Researcher: The binder covers a surface formed by a helix and nearby loops and strands of an archaeal DUF4178 domain-containing protein.

Target sequence: MRTYKTVSQAERLRLIRQMPVPMSEADQIQISIIDVRVGGYIQIGNEVYYADEMNRYSETWDGRTTEWFELRLTSLVSGKICYLEWEEDDSIEIYIYTELLKLQALGIGSRDLEEEEDFSYGAELFRYDDDNDATFYRDRSGNGERYYYWDYYNSNDSLCMGIERWDSNSYEAHLGHAVDDRNIRVLVKEG

Starting minibinder: EIKFDKEKLLNADDDDDDDDSDVIKEMKEIYRLLEKRFPGNPELIKDILISLFKKSPQFLKFLR

Modeller: All structures and outcomes here are computed, so experiments could tell a different story. Substitutions always refer to the binder.

Researcher: Take Glu26Asp/Leu33Met/Phe38His/Asp47Ser. Glu26 forms a salt bridge with target Arg17, Leu33 lies against Ile16 and Arg17, Phe38 covers Met19, Val48 and Leu187, and Asp47 grazes Val77. If built, would this mutant beat the starting design?

Modeller: Probably not; it is predicted to fall far short. It has no reliable placement on the target. Aspartate shortens the reach toward Arg17 and histidine brings polarity to a greasy patch, so either could contribute.

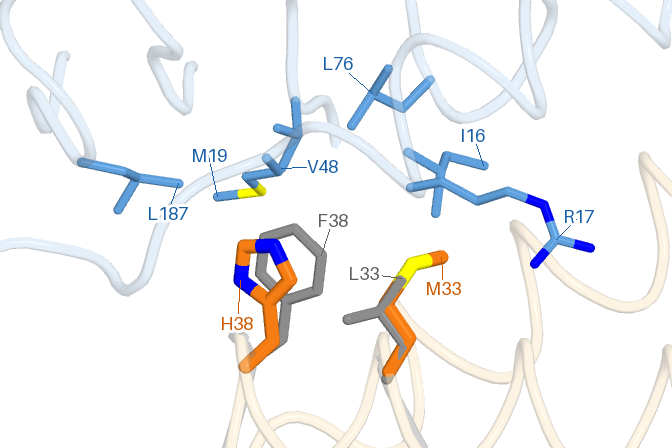
Phe38His and Leu33Met overlaid on the earlier pose near target Ile16, Arg17, Met19 and Val48, with old side chains gray, new ones orange and target residues blue. Only one of the repeated predictions is pictured each time, with dashes for its possible hydrogen bonds; the text follows the consensus of the predictions, so the two can differ.

Researcher: In Ile30Gln/Ile48Tyr, Ile30 rests on target Leu13 and Arg17, and Ile48 on Leu76 and Val77. Would swapping to this mutant improve our hit?

Modeller: No, the prediction is a large setback, with no dependable bound arrangement. Both isoleucines meet hydrophobic surface, where glutamine may be too polar and tyrosine too bulky.

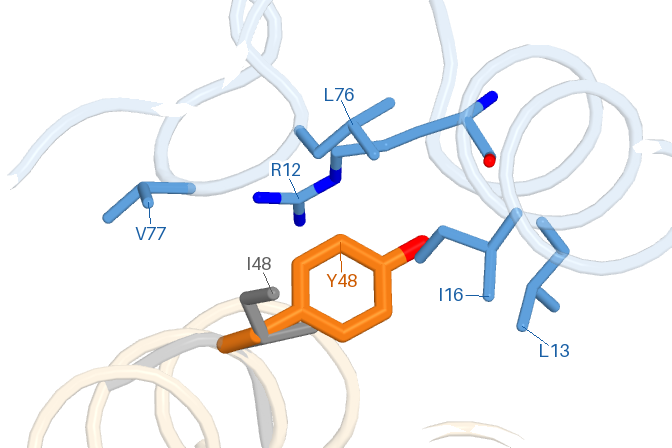
Ile48Tyr overlaid on the earlier pose near target Leu76 and Val77.

Researcher: Is Phe38Tyr/Asn41Phe/Leu52Phe deleterious to binding? Phe38 covers the target's Met19 patch and Asn41 brushes Gln43. Leu52 nestles against Arg12, Leu13 and Ile16, its backbone hydrogen-bonded to Gln9.

Modeller: Yes, severely so in the prediction, and its position on the target is uncertain. A ring at 52 may not fit against the target helix, and tyrosine's hydroxyl may lack a partner at 38.

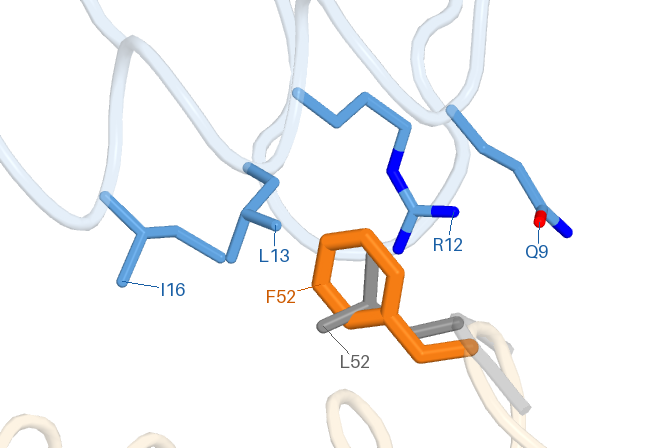
Leu52Phe beside target Gln9, Arg12, Leu13 and Ile16.

Researcher: With Leu33Ile/Asn41Asp, the old leucine contacts target Ile16 and Arg17, and the asparagine only skims Gln43. Can this mutant out-bind the starting design?

Modeller: Yes, the model says it can, so it becomes the best design so far and both substitutions carry forward. Ile33 keeps the same partners, while Asp41 hydrogen-bonds to Gln43. Binder Leu34 now reaches Ile16, and Arg37 reaches Pro22. The added bond and snugger packing may both help, but their shares cannot be separated.

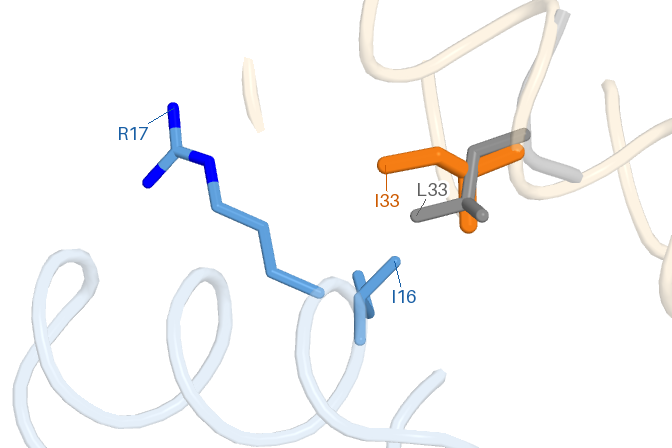
Leu33Ile beside target Ile16 and Arg17.

Researcher: Consider Leu34Tyr/Arg37Ser/Leu52Ile. Leu34 touches target Ile16, and Leu52 sits against Arg12 and Leu13. Arg37 lies along the loop from Met19 to Pro22, hydrogen-bonding to the backbone of Met19 and Pro20. Would this mutant beat the best design so far?

Modeller: Probably not; it is expected to bind far less well, and no trustworthy complex emerges. Serine is presumably too short to replace arginine along that loop, and the altered shapes at 34 and 52 may add to the loss.

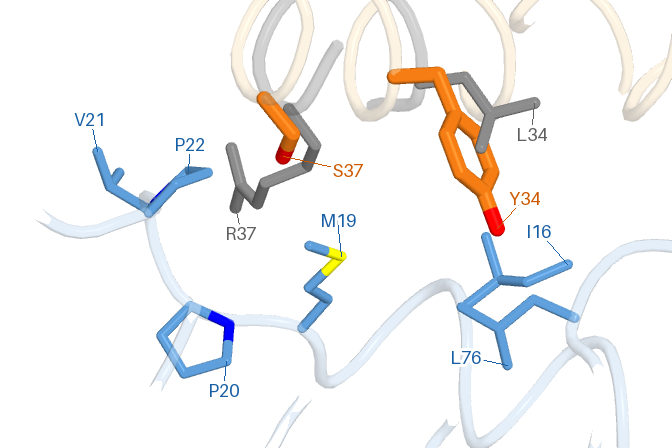
Arg37Ser and Leu34Tyr near target Ile16, Met19, Pro20, Val21 and Pro22.

Researcher: What about Ile30Thr/Phe38Tyr/Ile48Phe/Phe53Arg? Ile30 meets target Leu13 and Arg17, Phe38 the Met19 patch, and Ile48 Leu76 and Val77, while Phe53 grazes Leu13. Would the swap be an improvement?

Modeller: No, a major predicted setback. The model cannot settle on a binding position. Threonine offers less hydrophobic surface, position 48 again gets a bulky ring, and arginine may be unwelcome near the target's own arginines.

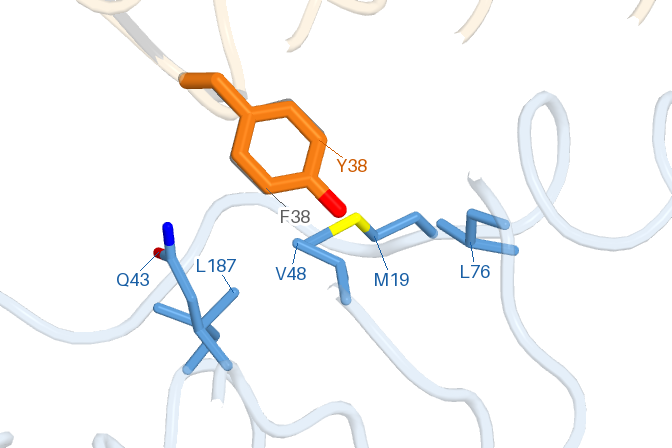
Phe38Tyr overlaid on the earlier pose near target Met19, Val48 and Leu187.

Researcher: In Ile33Phe/Leu34Pro/Arg37Phe/Leu52Met, Ile33 contacts target Ile16 and Arg17, Leu34 contacts Ile16, Arg37 holds the Met19 loop, and Leu52 meets Arg12 and Leu13. Is this deleterious?

Modeller: Yes, it is predicted to be very deleterious. The binder sits differently: Phe33 and Pro34 make no lasting target contact, Phe37 lies on Arg17, and Met52 touches Gln9, Arg12 and Leu13. Proline probably distorts the binder's second helix, and phenylalanine cannot supply arginine's hydrogen bonds.

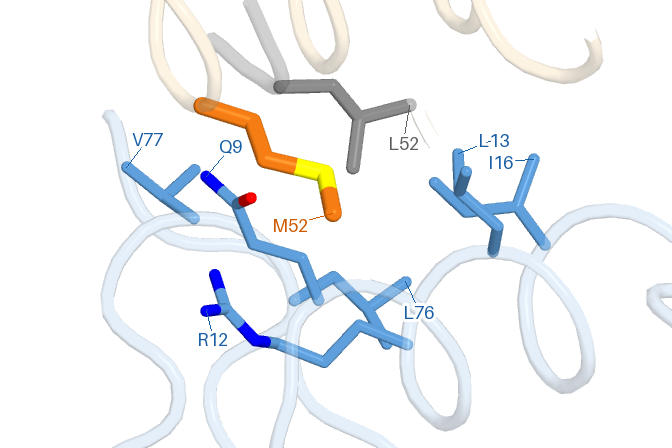
Leu52Met near target Gln9, Arg12 and Leu13, with the old binder overlaid on the new pose.

Researcher: Glu26Phe/Glu29Ile/Ser51Leu replaces both glutamates that pair with target Arg17, plus a serine that hydrogen-bonds to Arg12 and the Val77 backbone. Can it out-bind the best design so far?

Modeller: No, it falls far short in the prediction and has no convincing docked position. These hydrophobic side chains can form neither salt bridges nor hydrogen bonds, which probably leaves polar target groups without partners.

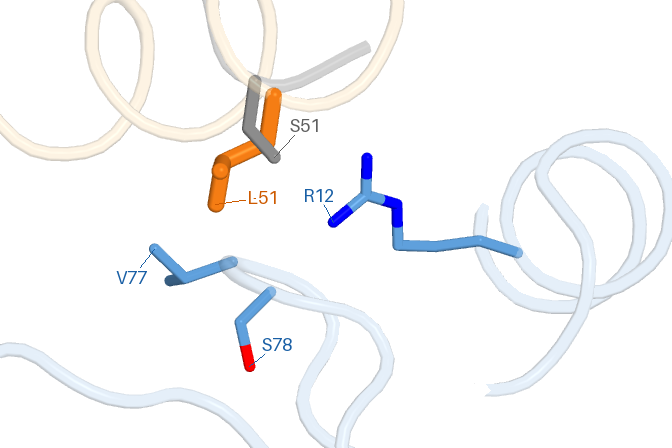
Ser51Leu overlaid on the earlier pose near target Arg12, Val77 and Ser78.

Researcher: For Leu34Val/Phe38Asp/Leu52Thr, the old side chains cover target Ile16, the Met19 patch, and Arg12 and Leu13, respectively. If made, would this mutant come out ahead?

Modeller: Probably not; the model puts it far behind and cannot place it reliably. All three side chains shrink, and aspartate brings charge to a nonpolar patch, so lost hydrophobic burial is a plausible cause.

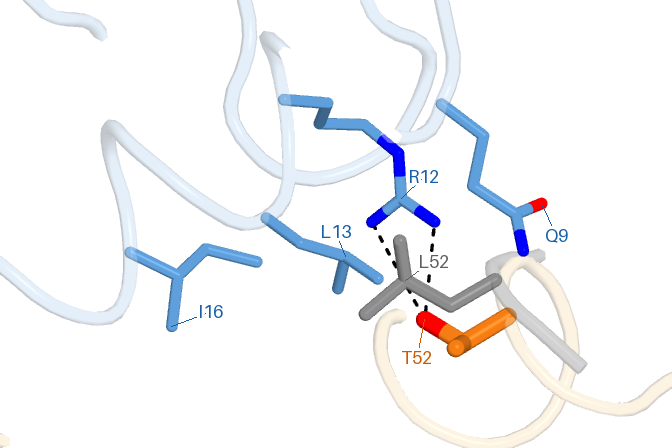
Leu52Thr beside target Gln9, Arg12, Leu13 and Ile16.

Researcher: Take Ile30Met/Leu34Phe/Asp47Ser. Ile30 leans on target Leu13 and Arg17, Leu34 on Ile16, and Asp47 lightly on Val77. Would switching improve our hit?

Modeller: No, it is a large computed setback. The new residues keep those partners, and binder Leu52 adds packing against Gln9. However, Ile33 loses Arg17, while Arg37 loses Pro22 and its hydrogen bond to Pro20. The reshaped side chains at 30 and 34 may nudge their helix out of position.

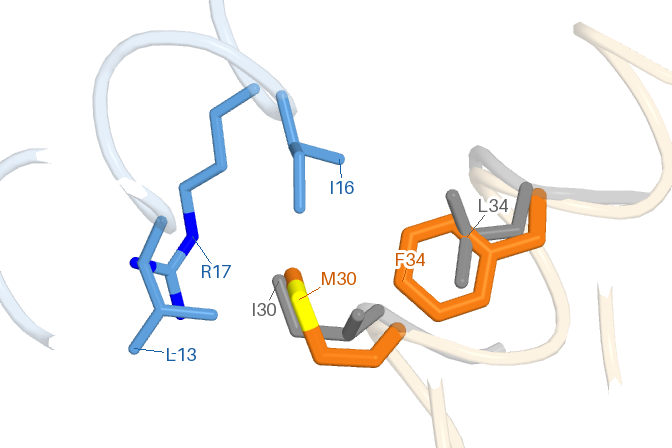
Ile30Met and Leu34Phe beside target Leu13, Ile16 and Arg17.

Researcher: Is Glu26Tyr/Ile48Leu deleterious? Glu26 pairs with target Arg17, and Ile48 sits on Leu76 and Val77.

Modeller: Yes, strongly, according to the model. Leu48 keeps both partners, but Tyr26 lies against Leu13 and the salt bridge is gone. Binder Ile30 and Ile33 lose Arg17 too, and Ser51 loses its backbone hydrogen bond to Arg12. Glu26 may hold Arg17 where the isoleucines can meet it, though Leu48 could also contribute.

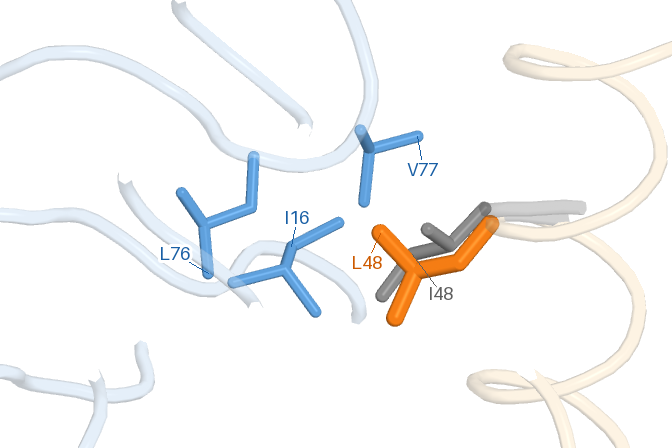
Ile48Leu beside target Ile16, Leu76 and Val77.

Researcher: In Ile33Leu/Arg37Leu/Asp47Ser/Leu60Lys, Ile33 touches target Ile16 and Arg17, Arg37 grips the Met19 loop, Asp47 brushes Val77, and Leu60 has no stable contact. Can this mutant bind better?

Modeller: No, it is predicted to fall short. Leu33 and Ser47 keep their predecessors' contacts and Lys60 gains none, but Leu37 reaches only Met19, and binder Leu34 loses Ile16. Giving up arginine's hydrogen bonds and reach probably hurts, as may returning to leucine at 33.

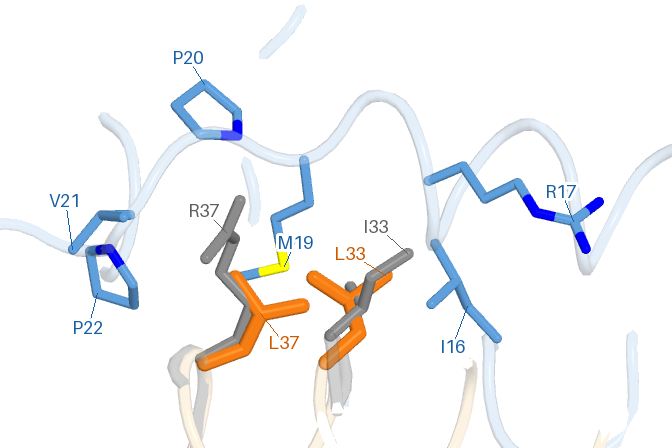
Arg37Leu and Ile33Leu near target Ile16, Arg17 and the loop from Met19 to Pro22.

Researcher: Consider Phe4Leu/Lys36Ser/Asp47Asn/Phe53Tyr. Phe4 and Lys36 make no lasting target contact, while Asp47 skims target Val77 and Phe53 skims Leu13. Would this mutant beat the best design so far?

Modeller: Most likely, yes; binding is predicted to improve, and all four substitutions carry forward. Leu4 still makes no contact, Ser36 grazes Val21, Asn47 still grazes Val77, and Tyr53 brushes Gln9 and Leu13. Binder Ile30 also gains Ile16. Changes at the rim may let the centre settle closer, though such light contacts explain little.

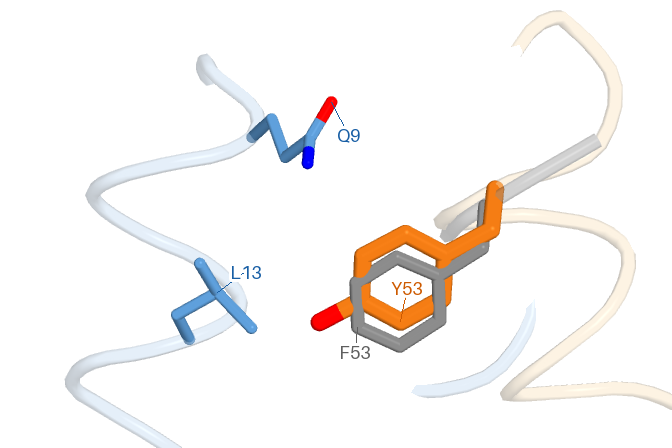
Phe53Tyr beside target Gln9 and Leu13.

Researcher: In Asp16Gly/Phe38Leu/Ile50Val, only Phe38 has steady target partners: Met19, Val48 and Leu187. Would this swap improve our hit?

Modeller: No, it is a lateral change in the prediction, and is not kept. Gly16 and Val50 remain off the interface. Leu38 only lightly touches Val48 and Leu187, while binder Leu44 picks up target Glu47. Position 38 seems to tolerate a smaller side chain that stays nonpolar, although the accompanying changes could mask a cost.

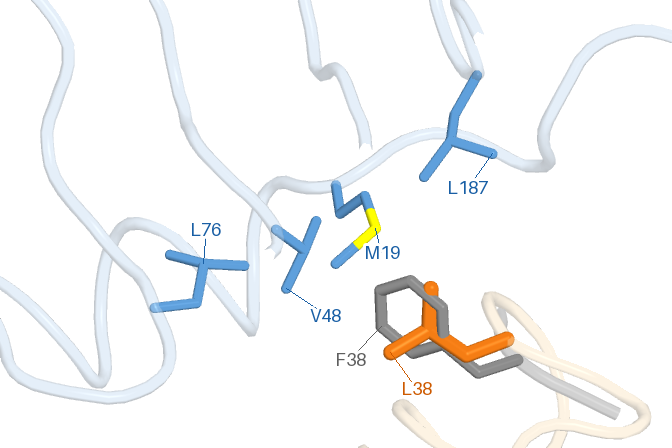
Phe38Leu near target Met19, Val48 and Leu187.

Researcher: With Glu29Lys/Ile33Val/Phe38Asn, Glu29 pairs with target Arg17, Ile33 lies on Ile16 and Arg17, and Phe38 covers the Met19 patch. Is this deleterious?

Modeller: Yes, the predicted damage is large, and the binding position is unresolved. Lysine would be expected to repel Arg17, valine offers less packing, and asparagine puts a polar group on hydrophobic surface.

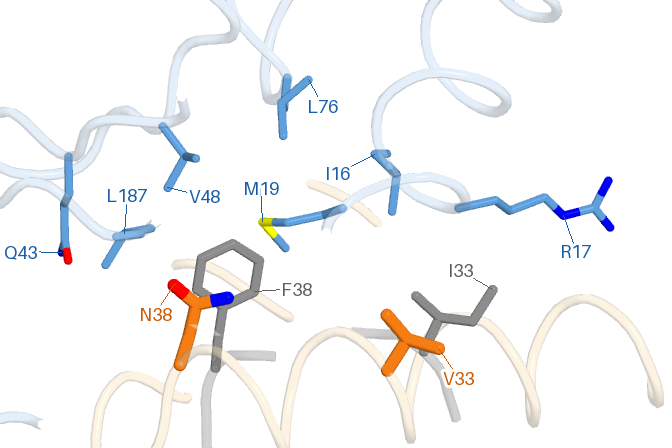
Phe38Asn and Ile33Val near target Ile16, Arg17, Met19, Val48 and Leu187.

Researcher: Asp22Lys/Lys25Arg/Lys61Thr changes residues with no persistent target contact, the first two in the binder's second helix and the other in its fourth. Can it out-bind the best design so far?

Modeller: Yes, it is predicted to, and all three substitutions are kept. The new residues make no steady contact either, so contacts do not explain the gain. Altered helix stability or overall charge is only a guess.

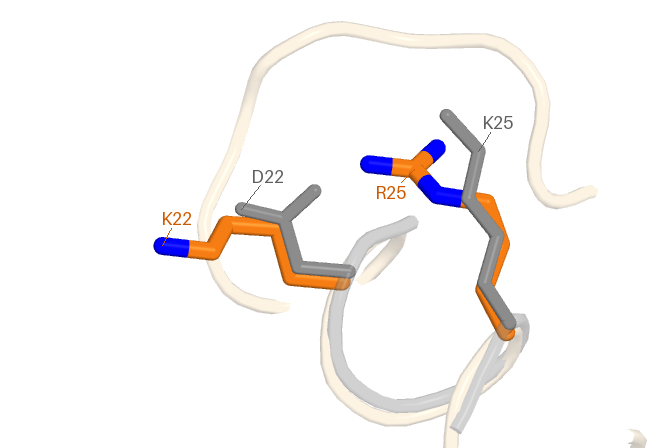
Asp22Lys and Lys25Arg, with no target residue close enough to be drawn.

Researcher: Take Glu29Asp/Leu34Gln/Phe38His. Glu29 forms a salt bridge with target Arg17, Leu34 touches Ile16, and Phe38 covers Met19, Val48 and Leu187. If built, would this mutant beat the best design so far?

Modeller: Probably not; it is predicted to trail badly. Asp29 only brushes Arg17. Gln34 lies against Met19 and hydrogen-bonds to the backbone of Ile16, Arg17 and Met19, while His38 shifts to Met19 and Pro22. Binder Ile48 gains Ile16 and Val48, and Leu49 gains Ile16, but Ile33 loses Ile16, and Arg37 loses its Met19 packing and Pro20 bond. The new contacts apparently cannot repay the lost salt bridge and displaced packing.

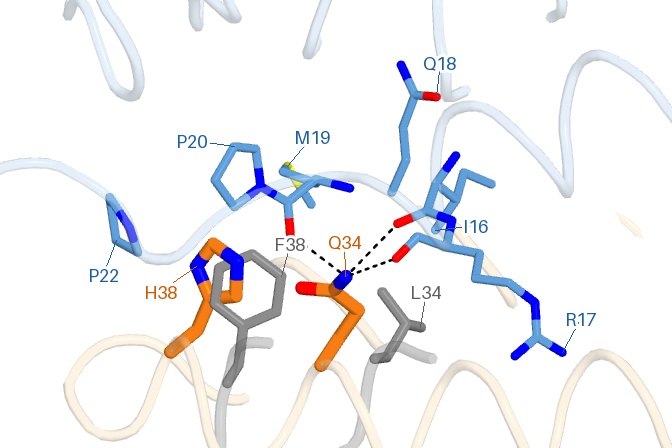
Phe38His and Leu34Gln near target Ile16, Arg17, Met19 and Pro22, with the old binder overlaid on the new pose.

Researcher: Which design is best overall?

Modeller: The one combining Leu33Ile/Asn41Asp, Phe4Leu/Lys36Ser/Asp47Asn/Phe53Tyr and Asp22Lys/Lys25Arg/Lys61Thr. It is predicted to bind far better than the start, with a confidently modelled interface.

Final sequence: EIKLDKEKLLNADDDDDDDDSKVIREMKEIYRILESRFPGDPELIKNILISLYKKSPQFLTFLR

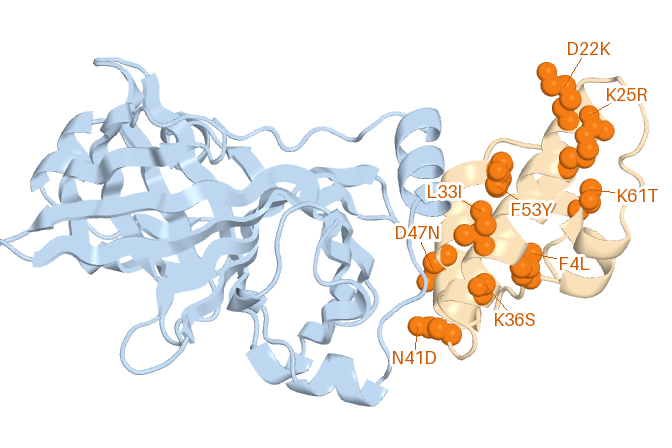
The final complex, with the target pale blue, the binder pale orange and side chains that differ from the start as orange spheres.

Researcher: What does this target want from a binder?

Modeller: The predictions favor a closely fitted hydrophobic centre with polar anchors. Binder Ile30, Ile33, Leu34 and Leu52 cover the target helix around Leu13 and Ile16, Leu44 meets Val48, and Ile48 meets Leu76 and Val77. Position 38 suits a nonpolar side chain, phenylalanine or perhaps leucine, facing Met19, Val48 and Leu187. The anchors are long acidic side chains at 26 and 29 for target Arg17, arginine at 37 for the Met19 and Pro20 backbone, and a small hydrogen-bonding serine at 51 for Arg12 and Val77.

They disfavor removing or shortening those anchors, adding aromatic bulk or polarity to the centre, and putting proline in the second helix. The predicted gains come with a subtle reshaping at 33 and changes at or beyond the rim. Since every mutant combines substitutions, each single-position preference remains an inference.